Fitting a nanobody to the chaperone NapD

How can a binder cover greasy side chains without stranding the charged ones beside them? That is the problem posed by this site on NapD, a chaperone from Pectobacterium. Its strands mix valines, alanines and aromatic rings with polar residues that give up water only at a cost.

Target sequence: MSTVWHVCSVVVHVKTERMAAVSDVLEKLPNVEVAASDSDTGKMAVVLESDSEDTLLKHIASIRELAGVLAVSLVYHQLDEQSQGEEIP

Starting nanobody: QVQLVESGGGLVQAGGSLRLSCAASGFTGKIIRMRWYRQAPGKEREWVAAITIRKGNTYYADSVKGRFTISRDNAKNTVYLQMNSLKPEDTAVYYCNVLEQIDLYSPRPYWGQGTQVTVSA

A model of the two together, with the target as the first chain:
């Protein structure tokens, strides 16, 4: 049985006054990490991972619903990692 | 460019142990995640274990839970995979994978060349 680990990176755009509160919520989630942030623009790079793609999508949807979150944009998704593994010499 | 050096593979009998290492260098951004994958002959590459760099949270595939332990040494930018109670089914090339965050929009994945682990019955 194969096990696949899904990883994605999103940019979360927040109202700047809400960035600390949103960050606090994200930091409490075990599969979520704030990898970078820019307080001038209200943008945060957020990495999510799980053994289930559905779980990632649910987390992204939950992040979009947090107070002060204006947008969530996908930057990177794991699909290329599965295909790359078969090409290593 | 990021370079990943895996080591610690080898031949071991079933029930034995090995400790793999993966050292990362040459990065310009932050290494935010280090992971182990493996690929047995004729099979798809599968994820084995992951550790988050800042929080230190660990995650394992069901097939290795309780037997493998991932850990890290932040000072050396090195991740380890302690493999105990090895089975012939664990025979594979083990690859280190890292994710480097350069800026908000440029996460970059990198793969090592792999280290062979062979578990004899």

Residues are numbered sequentially along each chain, not by an antibody scheme. All structures and outcomes here come from a structural model and, though likely, have not been verified by experiment. The starting nanobody has no reliable placement on the target. Mutations always refer to the binder, and each variant is made from the best design so far and compared with it.

What happens when D103S removes a negative charge from CDR3?

Result: Computed binding stays about the same. The model cannot place the binder confidently with either residue, so there are no contacts to interpret. The starting design stays.

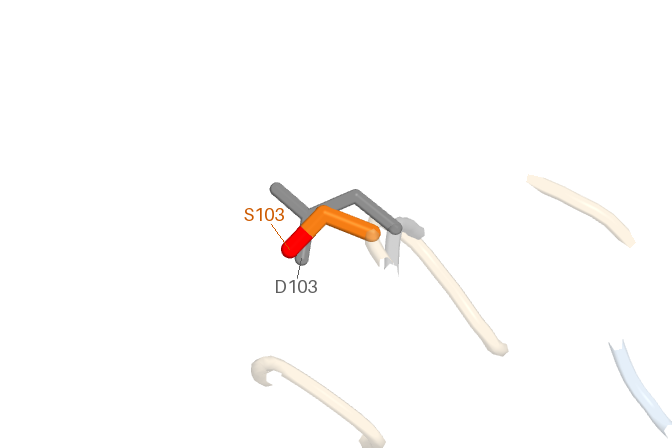
D103S, with no target residue near enough to draw; in the close-ups, old side chains are gray, new ones orange and target residues blue. In every panel, a dashed line is a polar contact in that particular model; the description keeps to bonds found in a majority of the models.

How does the CDR3 pair L104I/P109T fare?

Result: The pair is predicted to boost binding, and becomes the best design so far. A defined pose emerges, with I104 against the target's V11, A36, S37, D38, K43 and M44, while T109 only grazes the target's Y76, S83 and I88. Isoleucine may fit its patch better, or losing proline may free the loop; this variant cannot separate the two.

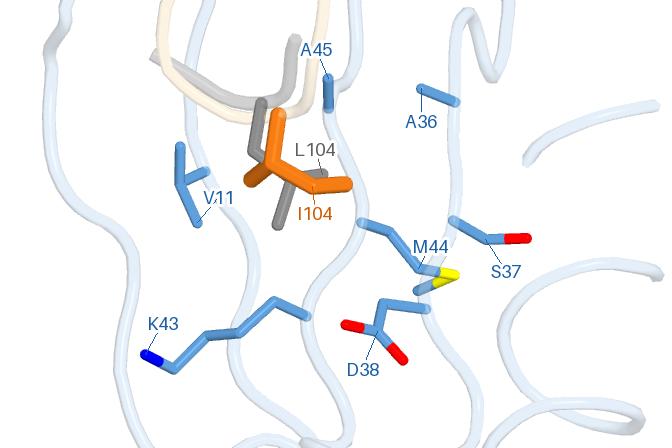
L104I among target residues V11, A36, S37, D38, K43, M44 and A45.

What comes of putting two more isoleucines into CDR3 with Y105I/T109I?

Result: This is expected to hurt, and is dropped. The binder's Y105 had rested on the target's V11 and hydrogen-bonded to its K43, while T109 made only glancing contact. Now the pose becomes uncertain again. Isoleucine cannot supply the tyrosine's hydrogen bond, a plausible cause, though T109I may contribute.

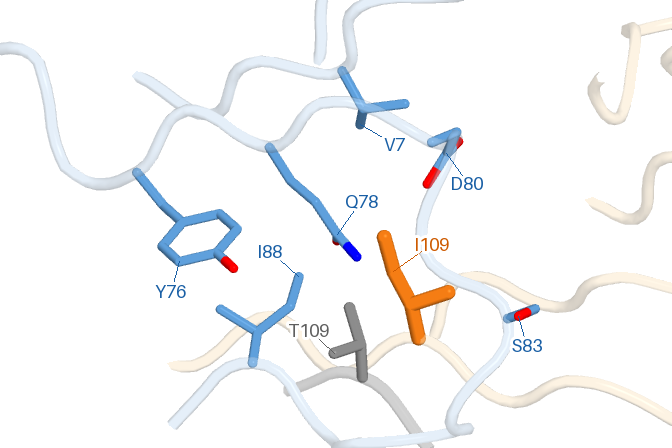
T109I with target residues V7, Y76, Q78, D80, S83 and I88.

Does Y110P, at the end of CDR3, make a difference?

Result: Predicted binding is essentially unchanged, so tyrosine stays. Neither residue touches the target consistently, yet the pose shifts. The binder's K30 gains contacts with the target's E33, V34 and A35, while its W47 leaves the target's T3 and W5 and its K55 loses a salt bridge to E27. These changes may roughly cancel.

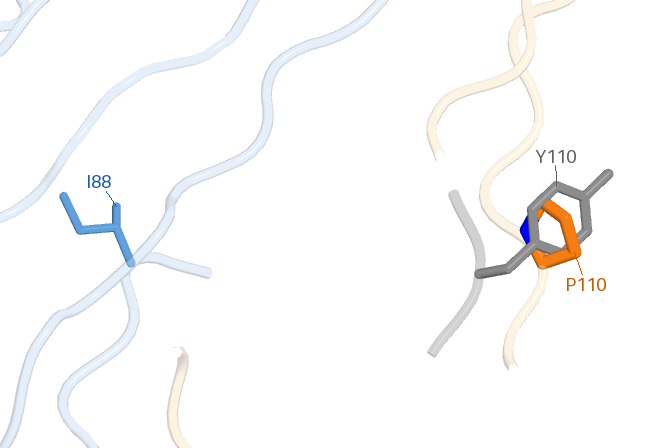
Y110P with target residue I88.

What about R35L/L99F, in CDR1 and CDR3?

Result: Computed binding goes up sharply, and both mutations are carried forward. L99 had reached only the target's V47, whereas F99 spans V7, V47 and Y76. At binder position 35, an arginine that skimmed the target's V7 becomes a leucine that brushes W5. The pose also shifts, giving the binder's R33 a salt bridge to the target's E33 and its K30 a hydrogen bond to the backbone of A35. Covering a greasy patch with a ring and removing a nearby charge could both help.

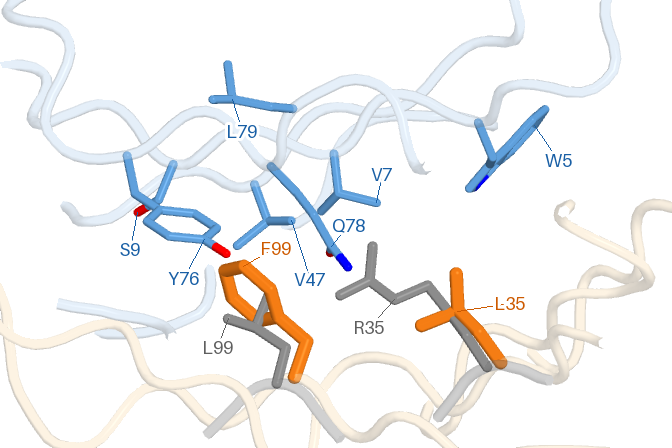
R35L/L99F with target residues W5, V7, S9, V47, Y76, Q78 and L79.

How does the design respond to R54T in CDR2 together with I104F?

Result: The combination is predicted to diminish binding greatly, and is discarded. R54 had formed salt bridges with the target's E27 and E33; threonine keeps only a hydrogen bond and packing with E33. F104 picks up the target's D38 and A45 but loses V11. The ring may be too bulky for the isoleucine's place, though the lost charge could also matter.

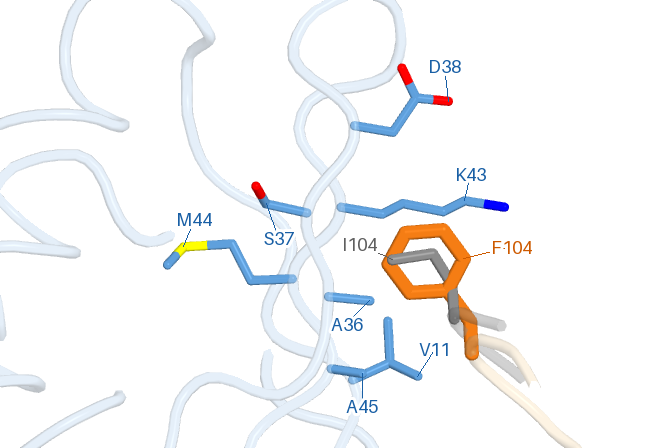
I104F among target residues V11, A36, S37, D38, K43, M44 and A45.

What does F99I do on its own?

Result: Computed binding goes down, so phenylalanine stays. Isoleucine touches the target's V7 but reaches neither V47 nor Y76, and the binder's Q101 loses its hydrogen bond to the target's S9. New hydrogen bonds from the binder's Y37 and T109 to the target's Q78 do not make up for this. The ring's breadth seems to matter, beyond simple greasiness.

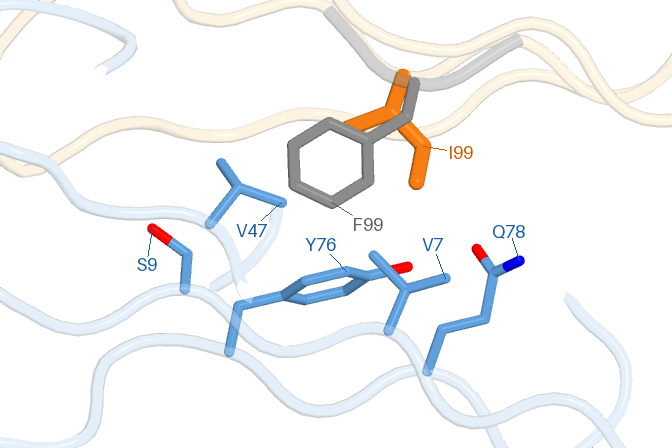
F99I with target residues V7, S9, V47, Y76 and Q78.

What follows from R33W/T109S, in CDR1 and CDR3?

Result: The pair is expected to hurt, and is not kept. The binder's R33 gives up salt bridges with the target's E33 and E49, and tryptophan lies against V7, V47 and E49 instead. Serine at 109 trades threonine's packing on the target's Y76 for a hydrogen bond to Q78. Either the bulk of tryptophan or the loss of threonine's methyl group could be responsible.

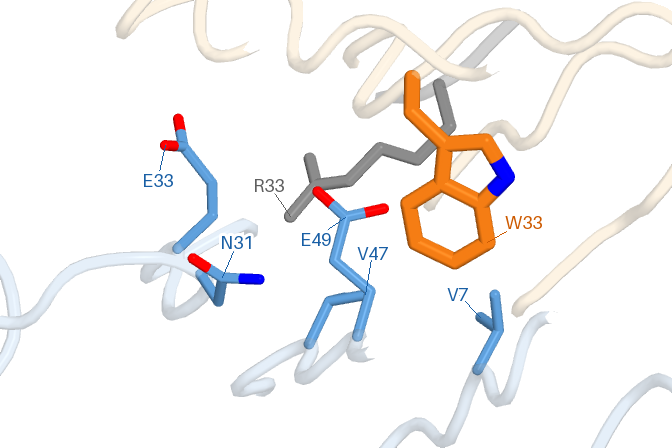
R33W with target residues V7, N31, E33, V47 and E49.

How does Y59Q, in CDR2, compare?

Result: Binding is predicted to diminish, and tyrosine is retained. Both side chains touch the target's W5, but a flexible amide is probably a poorer partner for tryptophan than an aromatic ring. Polar links also disappear elsewhere, from the binder's K30, R33 and N57 to the target's A35, E33 and P30, respectively.

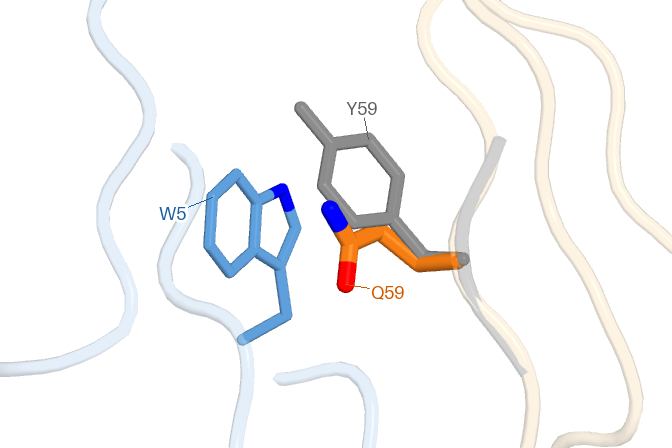
Y59Q beside the target's W5, with the old binder laid onto the new pose.

What is the effect of P107Y within CDR3?

Result: Computed binding falls, and proline stays. P107 nestles against the target's S9, V75 and Y76, whereas the larger tyrosine meets only Y76. Hydrogen bonds from the binder's N97 to the target's Q78 and from Q101 to S9 vanish too. Proline probably both fits this spot and holds the loop in shape.

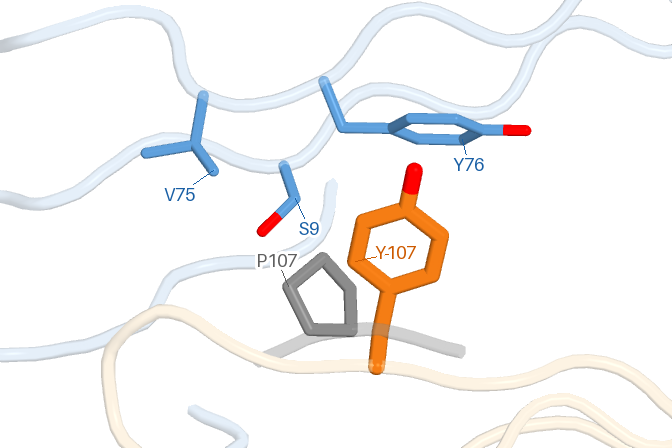
P107Y with target residues S9, V75 and Y76.

Where does R33I, in CDR1, leave the design?

Result: It is predicted to boost binding, making this the best design so far. The binder loses arginine's salt bridges to the target's E33 and E49, but isoleucine keeps the packing on E49 and adds V7. Exposed salt bridges often yield little once the cost of shedding water is paid, so a compact hydrophobic contact may be worth more. It also suggests that lost charge alone does not explain R33W/T109S.

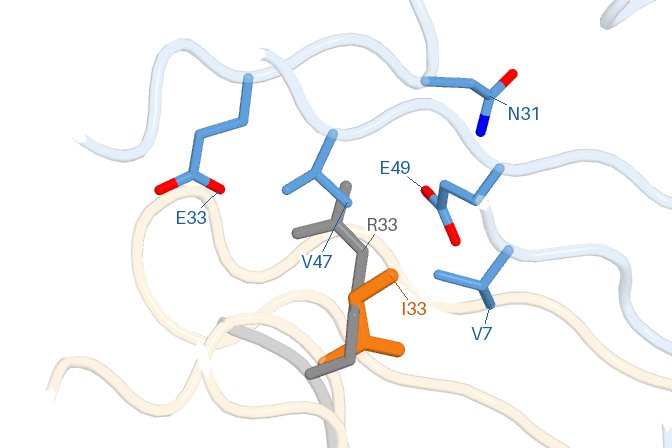
R33I with target residues V7, N31, E33, V47 and E49.

And I32V, just next door?

Result: Computed binding holds about level, and isoleucine stays. Valine keeps contact with the target's V47 but lets go of E33 and A35. The binder's K30 may compensate: it loses its backbone hydrogen bond to the target's A35, but packs against that residue and forms a salt bridge with E33.

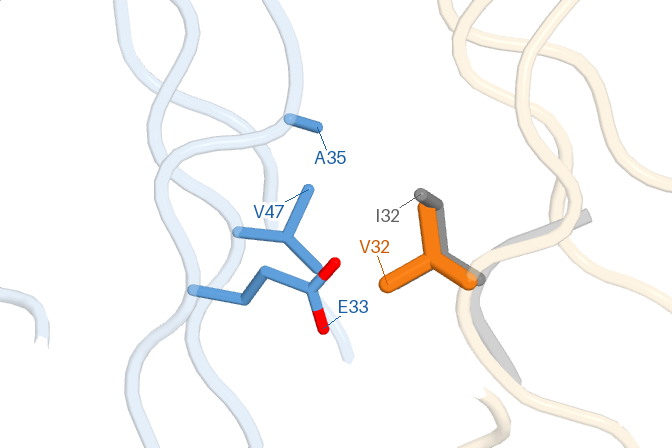
I32V with target residues E33, A35 and V47.

What happens with L35F, also in CDR1?

Result: The mutation is expected to hurt, so leucine remains. Phenylalanine keeps leucine's contact with the target's W5 and adds V7, but the binder's A50 loses its own contact with W5. The larger ring may crowd the residues gathered around that tryptophan.

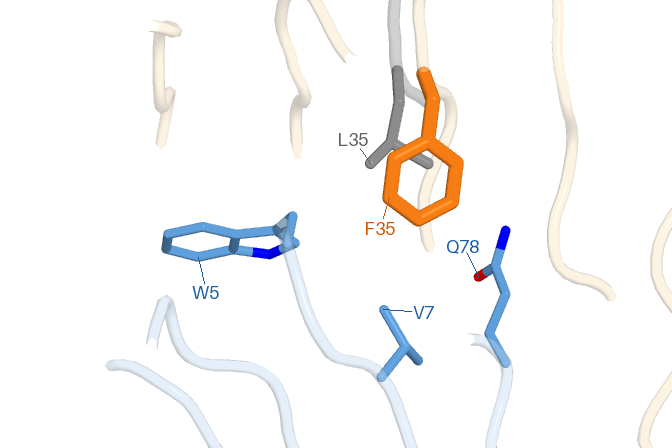
L35F with target residues W5, V7 and Q78.

How does N97S/I104L, both in CDR3, turn out?

Result: Computed binding goes down, and neither mutation is kept. The shorter serine loses N97's hydrogen bond to the target's Q78. Leucine at 104 gains the target's M44 and A45 but gives up V11 and D38. Phenylalanine lost V11 too, which hints that isoleucine's shape suits this patch, although position 104 never changes alone.

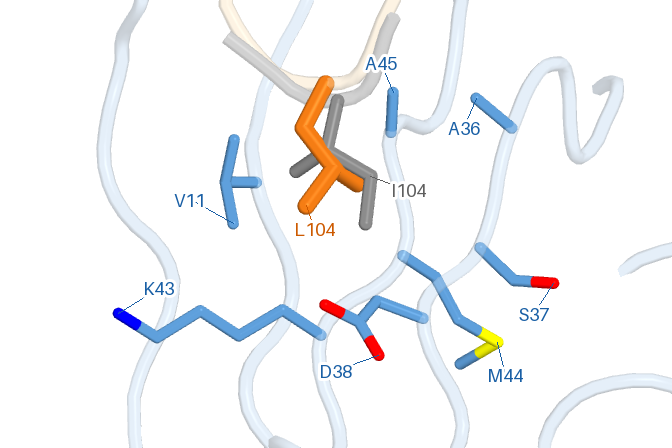
I104L among target residues V11, A36, S37, D38, K43, M44 and A45.

What does R54N do in CDR2?

Result: It makes little difference to predicted binding, and arginine stays. Asparagine still lies against the target's E33, but the salt bridges to E27 and E33 are gone. The binder's K30 forms its own bridge to E33, perhaps filling in. The charge at 54 thus looks dispensable, which points suspicion at I104F in the earlier pair, although threonine is not tested alone.

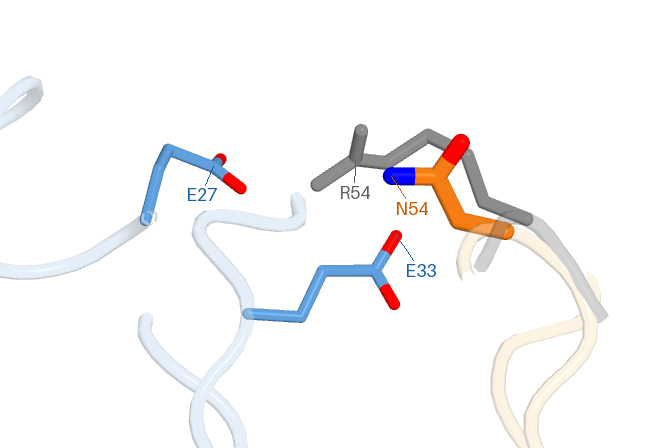
R54N with target residues E27 and E33.

What comes of I32L/Y59K, in CDR1 and CDR2?

Result: The pair is predicted to diminish binding, and is set aside. Leucine keeps the target's A35 and V47 but loses E33. Lysine still touches the target's W5 and exchanges tyrosine's hydrogen bond to N31 for a salt bridge to E49. The binder's W47 also loses its backbone hydrogen bond with the target's T3, though new contacts form at S2. As with Y59Q, the missing ring is a likely cost, but I32L may add to it.

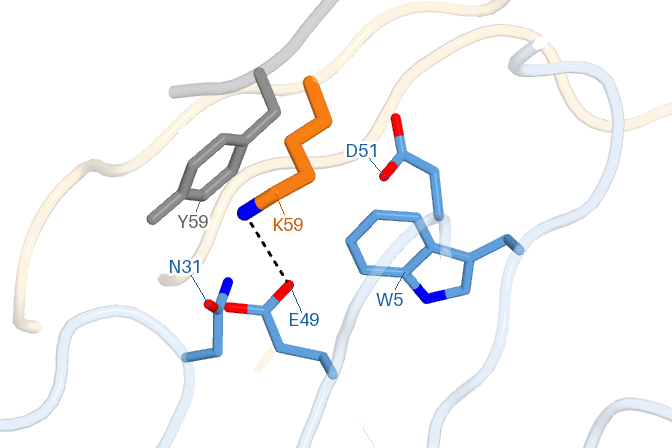
Y59K with target residues W5, N31, E49 and D51.

How does R54K/Q101H, in CDR2 and CDR3, fare?

Result: Computed binding drops steeply, and the variant is discarded. Lysine keeps the salt bridge to the target's E27 but not to E33. Histidine preserves glutamine's hydrogen bond to the target's S9 and its packing on A35 and A45, and packs on S9 as well. Elsewhere, the binder's K30, I33 and W47 lose links to the target's A35, E49 and T3, respectively. The local contacts hardly explain so large a drop. Since position 54 tolerates asparagine, a poor fit of the rigid histidine is the likelier cause.

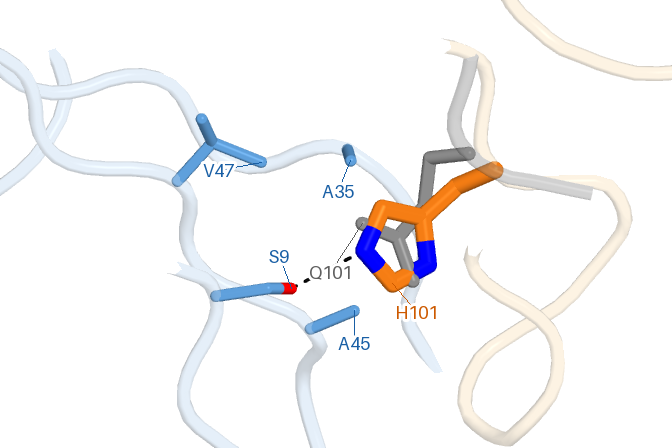
Q101H with target residues S9, A35, A45 and V47.

What if F99L/T109P restores two of the starting CDR3 residues?

Result: This is expected to hurt, and is not adopted. Leucine touches the target's V47 and Y76 but misses V7. Proline still rests on the target's Y76 but cannot make the hydrogen bond that T109 forms there in the best design so far. Both losses could count, and the first agrees with F99I in favoring a ring that spans the whole patch.

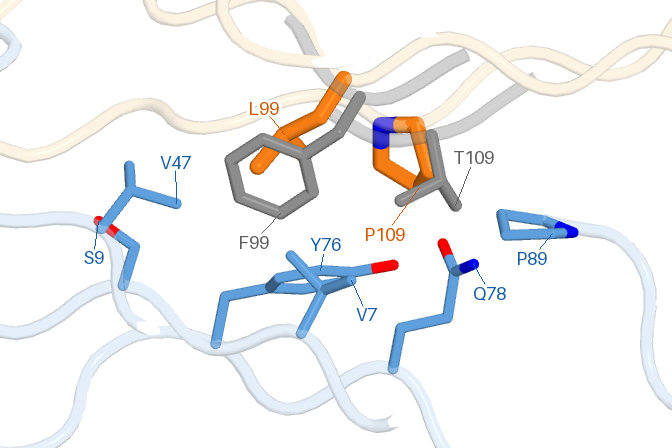
F99L/T109P with target residues V7, S9, V47, Y76, Q78 and P89.

The best design overall carries R33I/R35L/L99F/L104I/P109T. It has a confidently modelled interface and is predicted to bind far better than the start.

Final nanobody: QVQLVESGGGLVQAGGSLRLSCAASGFTGKIIIMLWYRQAPGKEREWVAAITIRKGNTYYADSVKGRFTISRDNAKNTVYLQMNSLKPEDTAVYYCNVFEQIDIYSPRTYWGQGTQVTVSA

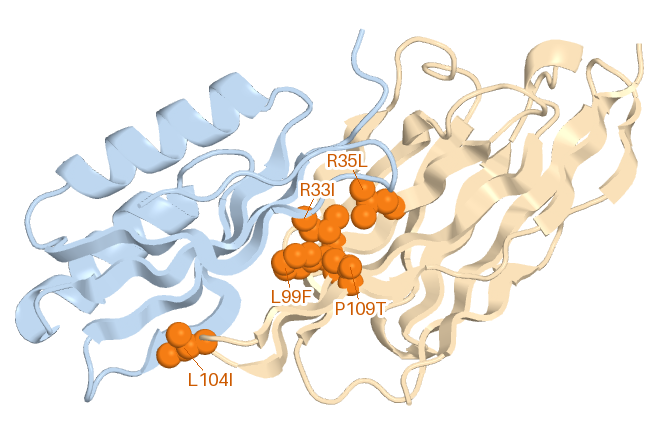
The final complex, with the target pale blue, the binder pale orange and the side chains that differ from the start as orange spheres.

So what does this target want from a binder? The predictions favor hydrophobic side chains of well-matched size across its strands. That means phenylalanine at binder position 99 to span the target's V7, V47 and Y76, isoleucine at 33 beside V7 and E49, and proline at 107 against S9, V75 and Y76. Around the target's W5, they favor leucine at 35 and tyrosine at 59, alongside the binder's framework W47.

With less certainty, because these positions change only in pairs, they favor the binder's I104 and Y105 at the target's V11 and K43, and hydrogen bonds from Q101 to the target's S9, N97 to Q78 and T109 to Y76. Binder positions 32, 54 and 110 each tolerate a substitution.

The predictions argue against shrinking the binder's F99, replacing its Y59 with a flexible polar residue, or putting large rings at 35 and 107, and probably at 33, 101 and 104. Although the target offers several glutamates, close fit appears to count for more in the model than salt bridges to them.